# Editing a nanobody against a TfoX N-terminal domain-containing protein

The target is a TfoX N-terminal domain-containing protein.

Target sequence: MPAPLPDYVTHSVELLSPLGAVRILRMFGGFGLYVDDVFMALVANEQLYLKADDTTRGRFEAAGCRPFVYEGGSKTVTMSYWTAPDDALESPALMLPWARLAFEAGLRARAAKTRTKRPPTRGKSSS

Starting nanobody binder, numbered sequentially along the chain: DVQLVESGGGLVQPGGSLRLSCAASGDTSRIVAMGWYRQAPGKQRELVATIIDGEGPKYADSVKGRFTISRDNAKNTVYLQMNSLRPEDTAVYYCNAQKFGSGIYSYDYWGQGTLVTVSS

Predicted structure:
């Protein structure tokens, strides 16, 4: 039974829309967001979290962003998902630089997965 | 237009193991998630495990450490290895696939279900 999307999910889609075509996947405990077929964000606890990796995590940390923390876990571990700065929530234009970091992290994750399953001619590893 | 066929259910003693399989056929392009739900008598259907493209597997807390979901993308088949089974795992297990079409939301497809009974 489809329910209407909560406003915070609809707002998250709007914030990401300048980056590309947004699609929504219902997930365990929230929503997953794809942009141009790249999984790069999630919405949990009414908050948007953007994908980060070793290449980009420092930028989120330096801006005072918070990682998605699994509640109830025996160990709090920095997840691959982080909030954006509060001002980025005000408009898609302010969100866009952060959304691009998330999209690039999603692309790197997809490329790494493909390389582990295929024997292509190899350049530098990516994460 | 996806068809899902489950197999592998049956009767098993507590502490035993079963492996469920779910094969997807039809227009399987753009399937972005496959997983398992279960429904015990008198209860609502609940998520057990799911595999999402671009993300790792996710599990319900009640099955973590005991169940393992895996997917063979070449065959569009998802598996659920169920170990250390308990009577409370007794349920009909349903395969689910989520597929993107032309709209913003994914669309759900369901299998017919396979019964798992854990009883001494």

Every structure and binding effect described here is inferred by computation, and none has been measured.

## 1. F100L

Binder F100, in CDR3, rests against target R23, I24 and Y34. Replacing it with leucine is predicted to destabilize the complex. L100 reaches only R23, and a new salt bridge from binder R30 to target D37 does not compensate. A broad aromatic ring probably covers this patch better. The starting design remains the parent sequence, the best so far and the basis for the next mutant.

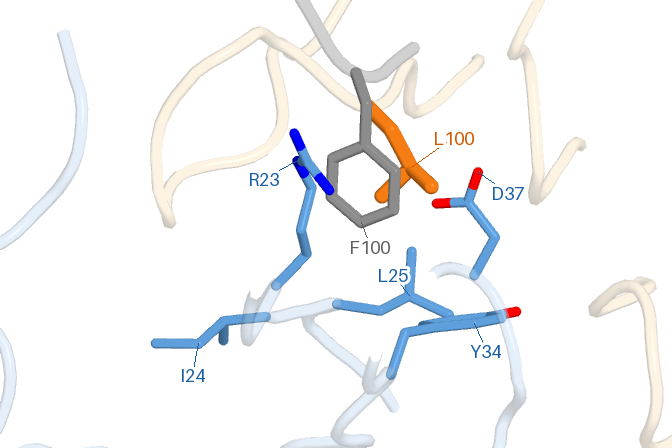
F100L near target R23, I24 and Y34, with the old side chain in gray, the new one in orange and target residues in blue. Throughout, dashed lines are the polar contacts of just the one model drawn; a bond that most other predictions lack is treated as absent in the text.

## 2. F100P

Proline now replaces the ring that spans target R23, I24 and Y34. The modelled interface deteriorates sharply. P100 touches only R23, and binder S106 loses its backbone-to-backbone hydrogen bond with target I24, though it gains another bond to that backbone. Besides removing the aromatic surface, proline may distort CDR3.

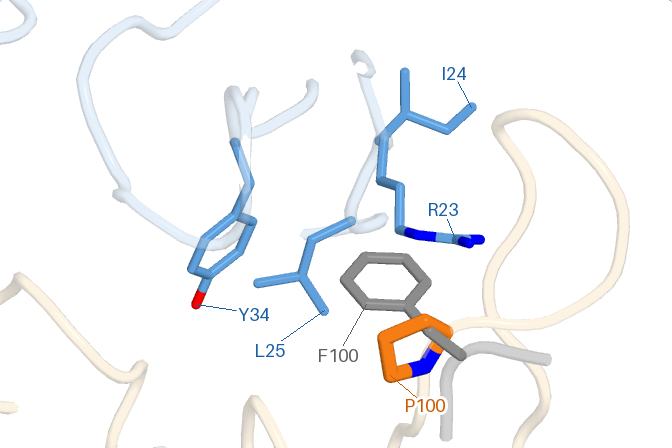
F100P beside target R23, I24, L25 and Y34.

## 3. G54K

Binder G54, in CDR2, only grazes target F39, K51 and K113. Lysine here is predicted to destabilize the complex. K54 hydrogen-bonds to the backbone of target D37, and its own backbone bonds to target K113, but it also brings a positive charge against target R110. Repulsion, or the loss of glycine's flexibility, may outweigh the added bonds.

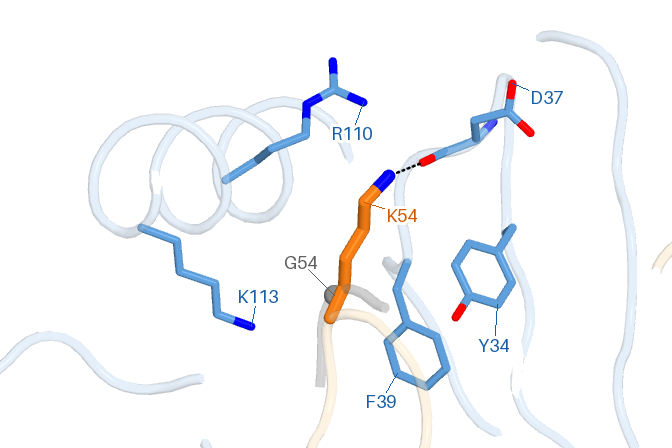
G54K among target D37, F39, R110 and K113.

## 4. E55L

Binder E55, also in CDR2, lies against target F39 and Y81 and hydrogen-bonds to the latter. With leucine in its place, the modelled interface improves. L55 gives up the hydrogen bond, keeps both aromatic neighbours and adds target M27. This largely nonpolar patch probably suits a hydrocarbon better than a carboxylate, which is costly to pull out of water. E55L joins the parent sequence.

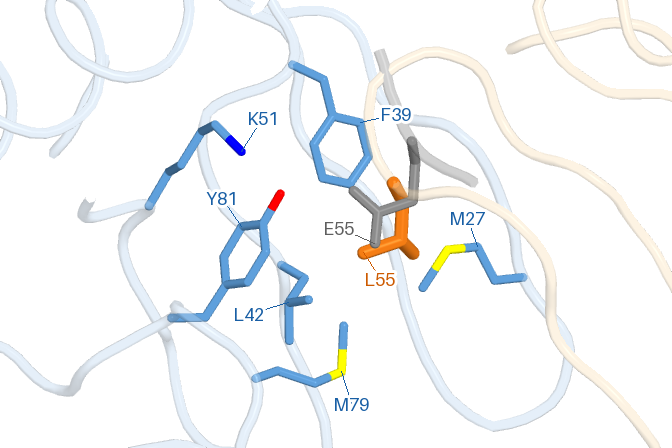
E55L with target M27, F39 and Y81.

## 5. S106M

In CDR3, binder S106 touches target L25 and shares a backbone hydrogen bond with target I24. Methionine is predicted to destabilize the complex severely. M106 contacts target I24, L25 and Y34, but the backbone bond disappears, and binder F100 and Y105 both lose touch with I24. The longer side chain seems to crowd the loop away from the target strand.

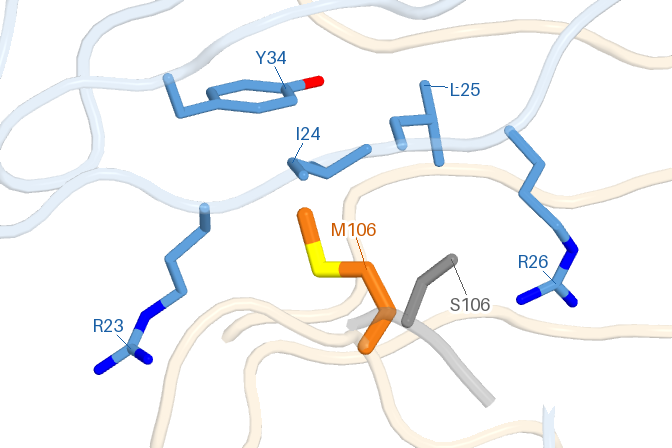
S106M next to target I24, L25 and Y34.

## 6. S106T

Threonine adds just a methyl group to the serine that meets target I24 and L25. The modelled interface deteriorates. T106 still touches L25 but lacks the backbone bond to I24. Even a small branch may be too much where two backbones approach so closely.

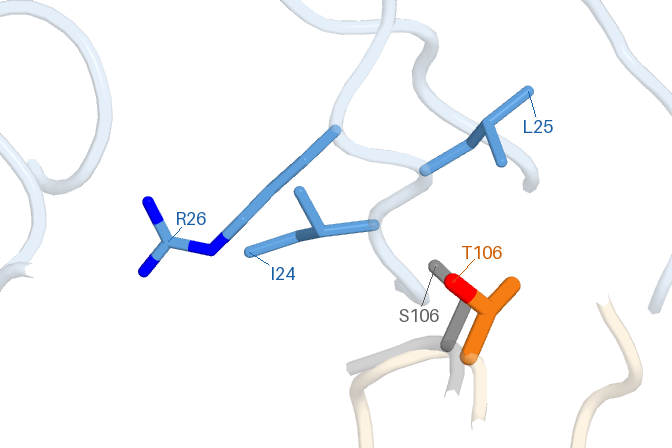
S106T alongside target I24, L25 and R26.

## 7. F100I

Isoleucine takes the place of the phenylalanine lying on target R23, I24 and Y34. A large destabilization of the complex is predicted. I100 contacts target Y34 and D37 but leaves R23 and I24. Hydrophobicity alone appears insufficient, as a compact, branched side chain cannot reproduce the ring's footprint.

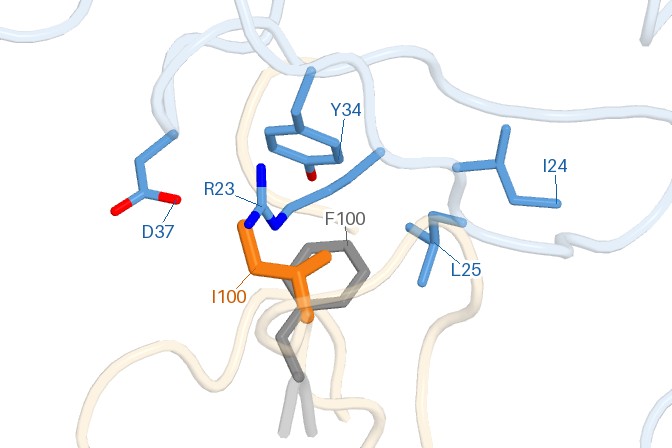
F100I with target R23, I24, Y34 and D37.

## 8. G54S

In the current parent sequence, the backbone of binder G54 hydrogen-bonds to target Y81. Serine makes the modelled interface deteriorate. S54 touches target F39 instead, and two further bonds vanish, from binder D53 to target Y34 and from binder K58 to the backbone of target F28. Since neutral serine fares poorly, as lysine does, the loop probably depends on glycine's small size or conformational freedom.

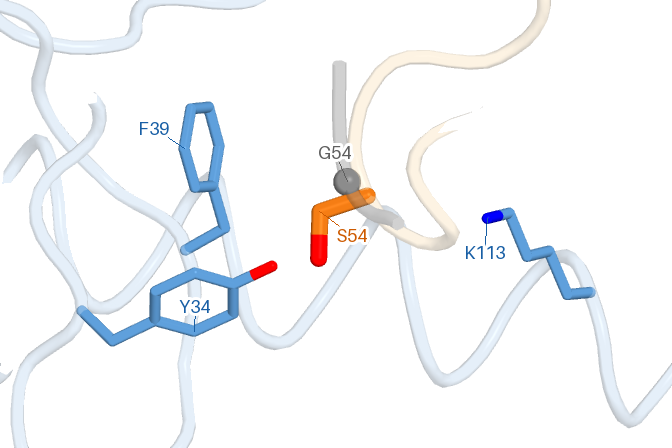
G54S near target Y34, F39 and K113.

## 9. S106V

Valine replaces the serine that touches target L25 and pairs with the backbone of target I24. This mutant is predicted to destabilize the complex greatly. V106 retains only the L25 contact, and binder F100 slips off I24. Methionine, threonine and valine all break the same backbone bond, suggesting a tight limit on size. Threonine's hydroxyl may explain its milder penalty.

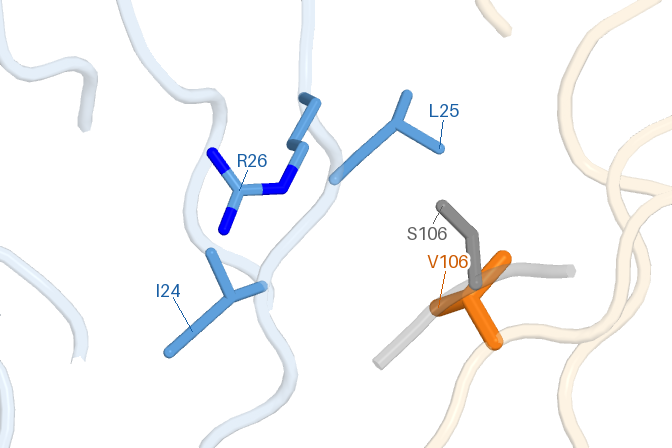
S106V beside target I24, L25 and R26.

## 10. G103S + Y105R

Both edits fall in CDR3, where the backbone of binder G103 bonds to target R23 and binder Y105 lies against target L5, I24 and R26. Together they are predicted to stabilize the complex. S103 preserves the bond to R23, while R105 stays on L5 and hydrogen-bonds to the backbone of target A3. Target R26 gains a hydrogen bond with binder Y37 and contact with binder Q98.

Arginine's reach toward the target's N-terminus may help, as may the new arrangement around R26, but neither edit can be credited alone. Both enter the parent sequence.

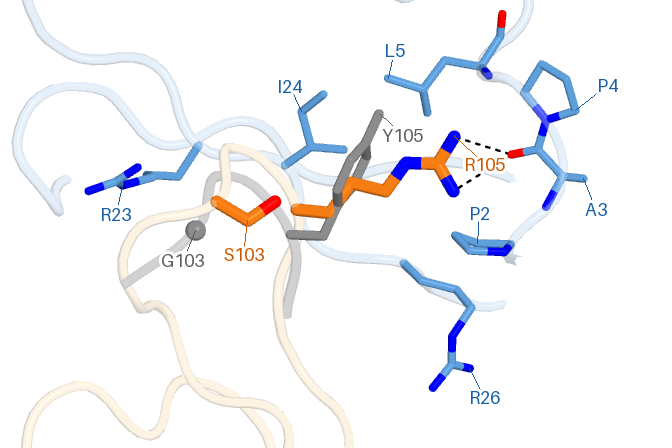
G103S + Y105R with target A3, L5, R23, I24 and R26.

## 11. D53I + G101Q

Binder D53 in CDR2 and G101 in CDR3 use their backbones to hydrogen-bond to target Y34 and R23, respectively. When both are edited, the modelled interface deteriorates drastically. No reliable binding arrangement emerges, so the new contacts are unknown. Either edit might disturb the shape of its loop, and the pair cannot show which is responsible.

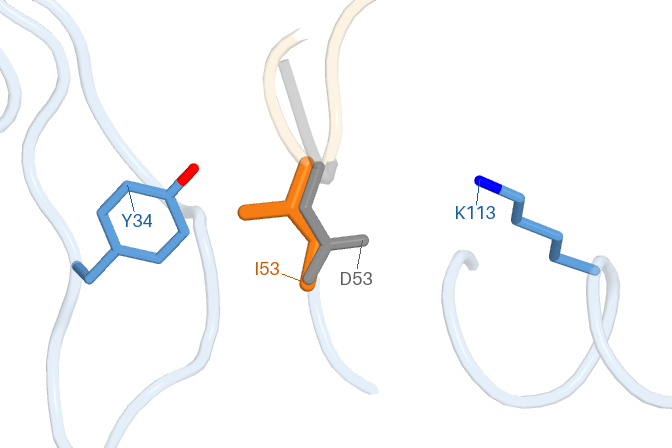
D53I overlaid on the parent's pose, near target Y34 and K113.

## 12. I52L

Binder I52, in CDR2, sits against target L25 and M27. Its isomer leucine is predicted to destabilize the complex. L52 keeps both neighbours and adds target F39, while binder A33 loses target L25 and binder I104 loses side-chain contact with target I24. Other contacts are gained, so the cause is unclear, though isoleucine's shape may fit better.

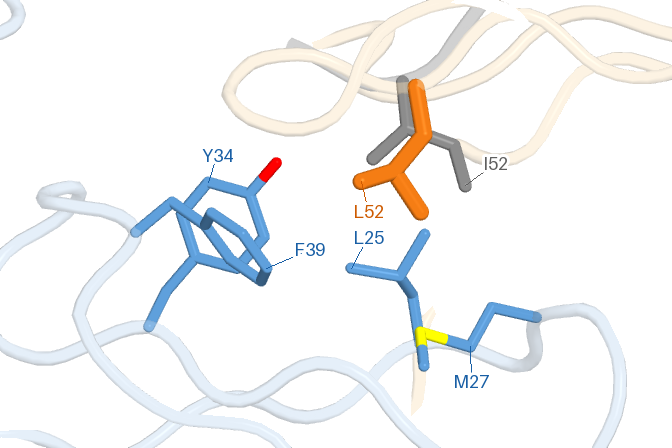
I52L among target L25, M27 and F39.

## 13. K58L

Binder K58, in CDR2, makes only glancing contact with target Y70. On changing it to leucine, the modelled interface improves. L58 itself merely brushes target M27, while binder I52 picks up target F39 and binder I104 trades target V13 for V22. These contacts do not clearly explain the gain, although removing a charge near a nonpolar patch might help. K58L is carried into the parent sequence.

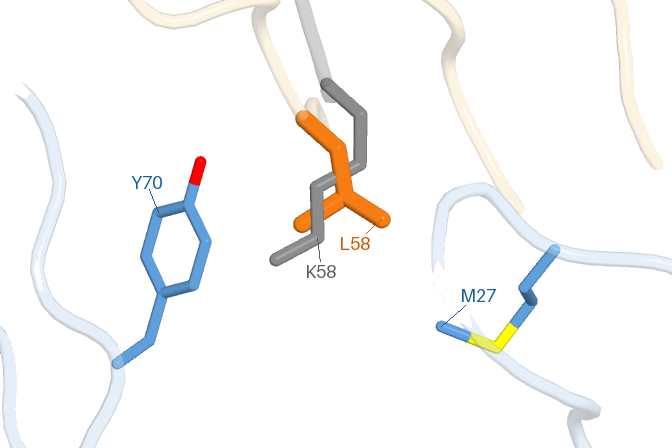
K58L with target M27 and Y70.

## 14. D53E

Glutamate lengthens binder D53, whose backbone bonds to target Y34, without changing its charge. The predicted stability of the complex is essentially unchanged. E53 keeps the bond, which plausibly depends little on the length of the acidic side chain. The parent sequence retains aspartate.

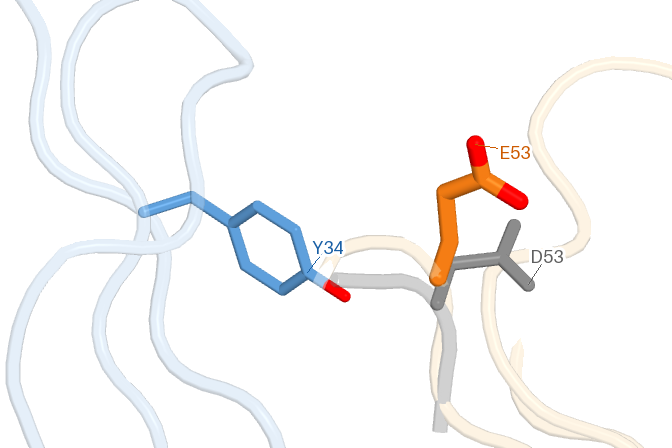
D53E beside target Y34.

## 15. F100V

Valine is substituted for the binder ring that contacts target R23, I24 and Y34. The modelled interface deteriorates markedly. V100 touches only R23. Every replacement tried here loses I24 and at least one of the other partners, which suggests that the ring's value lies in covering them together.

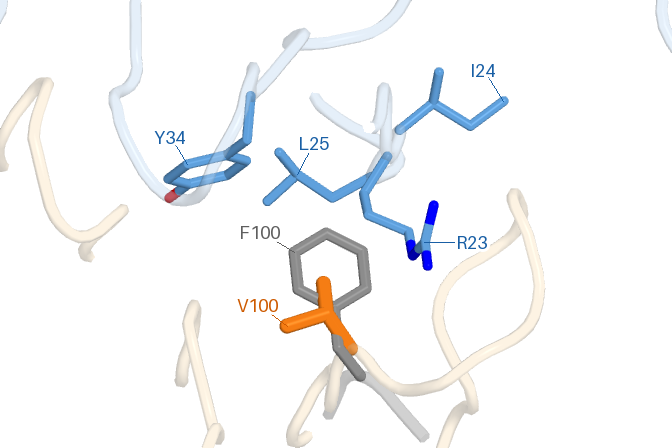
F100V near target R23, I24 and Y34.

## 16. I104N + R105Y

Binder I104 contacts target V22 and I24 and pairs with the I24 backbone, while binder R105 bonds to the backbone of target A3 and touches L5 and I24. The combined edits are predicted to destabilize the complex. N104 keeps the backbone pairing but loses the nonpolar contacts. Y105 touches target P2, L5 and I24 without bonding to A3.

Target R26 also loses the hydrogen bond with binder Y37 and the side-chain contact with binder Q98 that appeared in mutant 10. Either edit, or both, could account for the decline.

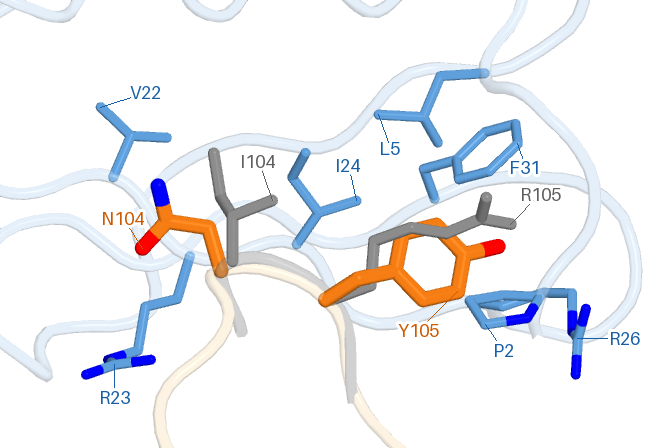
I104N + R105Y with target P2, L5, V22, I24 and R26.

## 17. D53H + S106A

The backbone of binder D53 bonds to target Y34, and binder S106 meets target I24 and L25. This pair of edits is predicted to destabilize the complex heavily. The binder cannot be placed with any certainty, leaving no contacts to interpret. Alanine is smaller than serine, so crowding at 106 is an unlikely cause. Losing the serine hydroxyl or the acid at 53 could matter, but the effects cannot be separated.

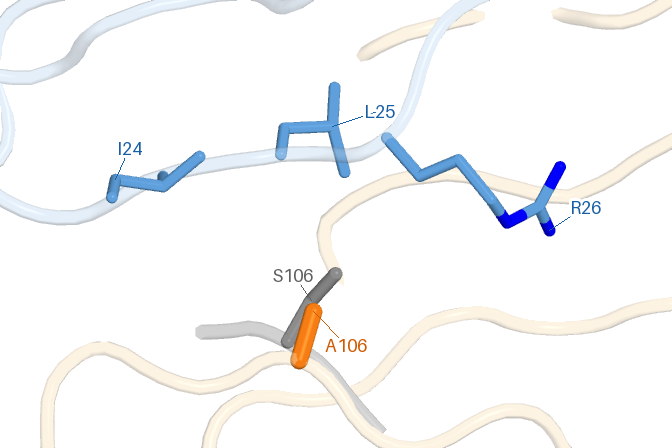
S106A overlaid on the parent's pose, beside target I24, L25 and R26.

## 18. Q98H

Binder Q98, in CDR3, lies against target L25 and R26 and hydrogen-bonds to the R26 backbone. With histidine, the modelled interface deteriorates steeply. H98 keeps only L25, and the binder shifts position, losing the bond from its Y37 to target R26 and the contact between its F100 and target I24. A rigid ring probably cannot place a hydrogen-bonding group where glutamine's flexible amide does.

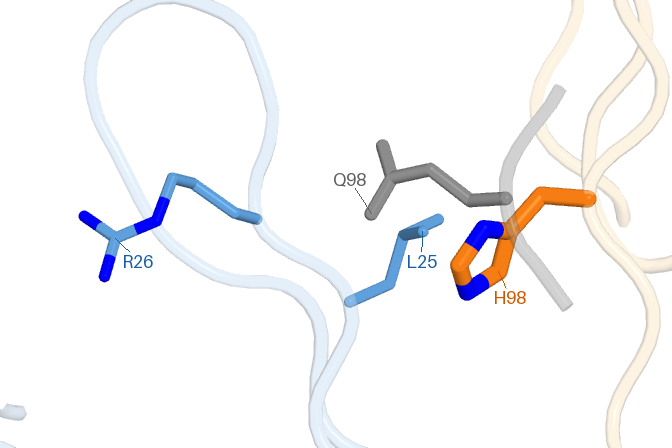
Q98H next to target L25 and R26.

## The resulting design

The best design overall is mutant 13, carrying E55L + K58L + G103S + Y105R. It is predicted to form a much more stable complex than the starting nanobody, and its interface is modelled with confidence.

Final sequence: DVQLVESGGGLVQPGGSLRLSCAASGDTSRIVAMGWYRQAPGKQRELVATIIDGLGPLYADSVKGRFTISRDNAKNTVYLQMNSLRPEDTAVYYCNAQKFGSSIRSYDYWGQGTLVTVSS

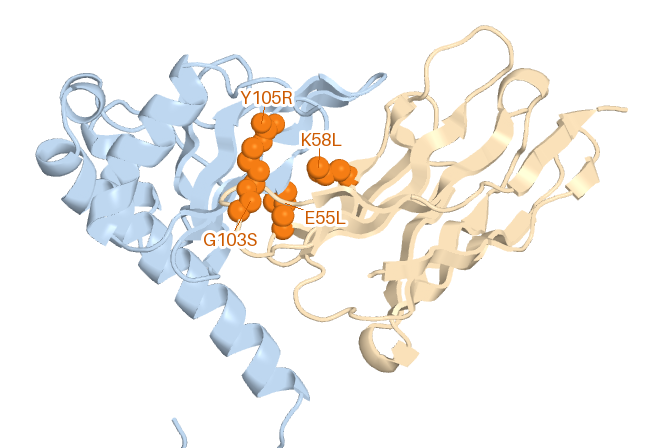
The whole final complex, with the target in pale blue, the binder in pale orange and the side chains that differ from the start as orange spheres.

## What the predictions favor

The interface centres on the target strand from V22 to R26, where binder I104 and S106 pair with the backbone of I24. The predictions favor serine at binder position 106, the aromatic ring of F100 across target R23, I24 and Y34, and the amide of Q98 at the backbone of target R26. They also favor nonpolar I104 with long, polar R105, and S103 alongside, although these positions are only edited in pairs.

In CDR2, the favored pattern is hydrophobic I52 and L55 against the patch formed by target L25, M27, F39 and Y81, with glycine at binder position 54. Either acidic residue serves at 53, and leucine is preferred to lysine at 58 for less clear reasons.

The predictions argue against bulk at binder position 106, aliphatic residues or proline at 100, histidine at 98, added side chains at 54 and even the swap to leucine at 52. Throughout, they favor preserving the backbone pairing and close fit over simply adding contacts.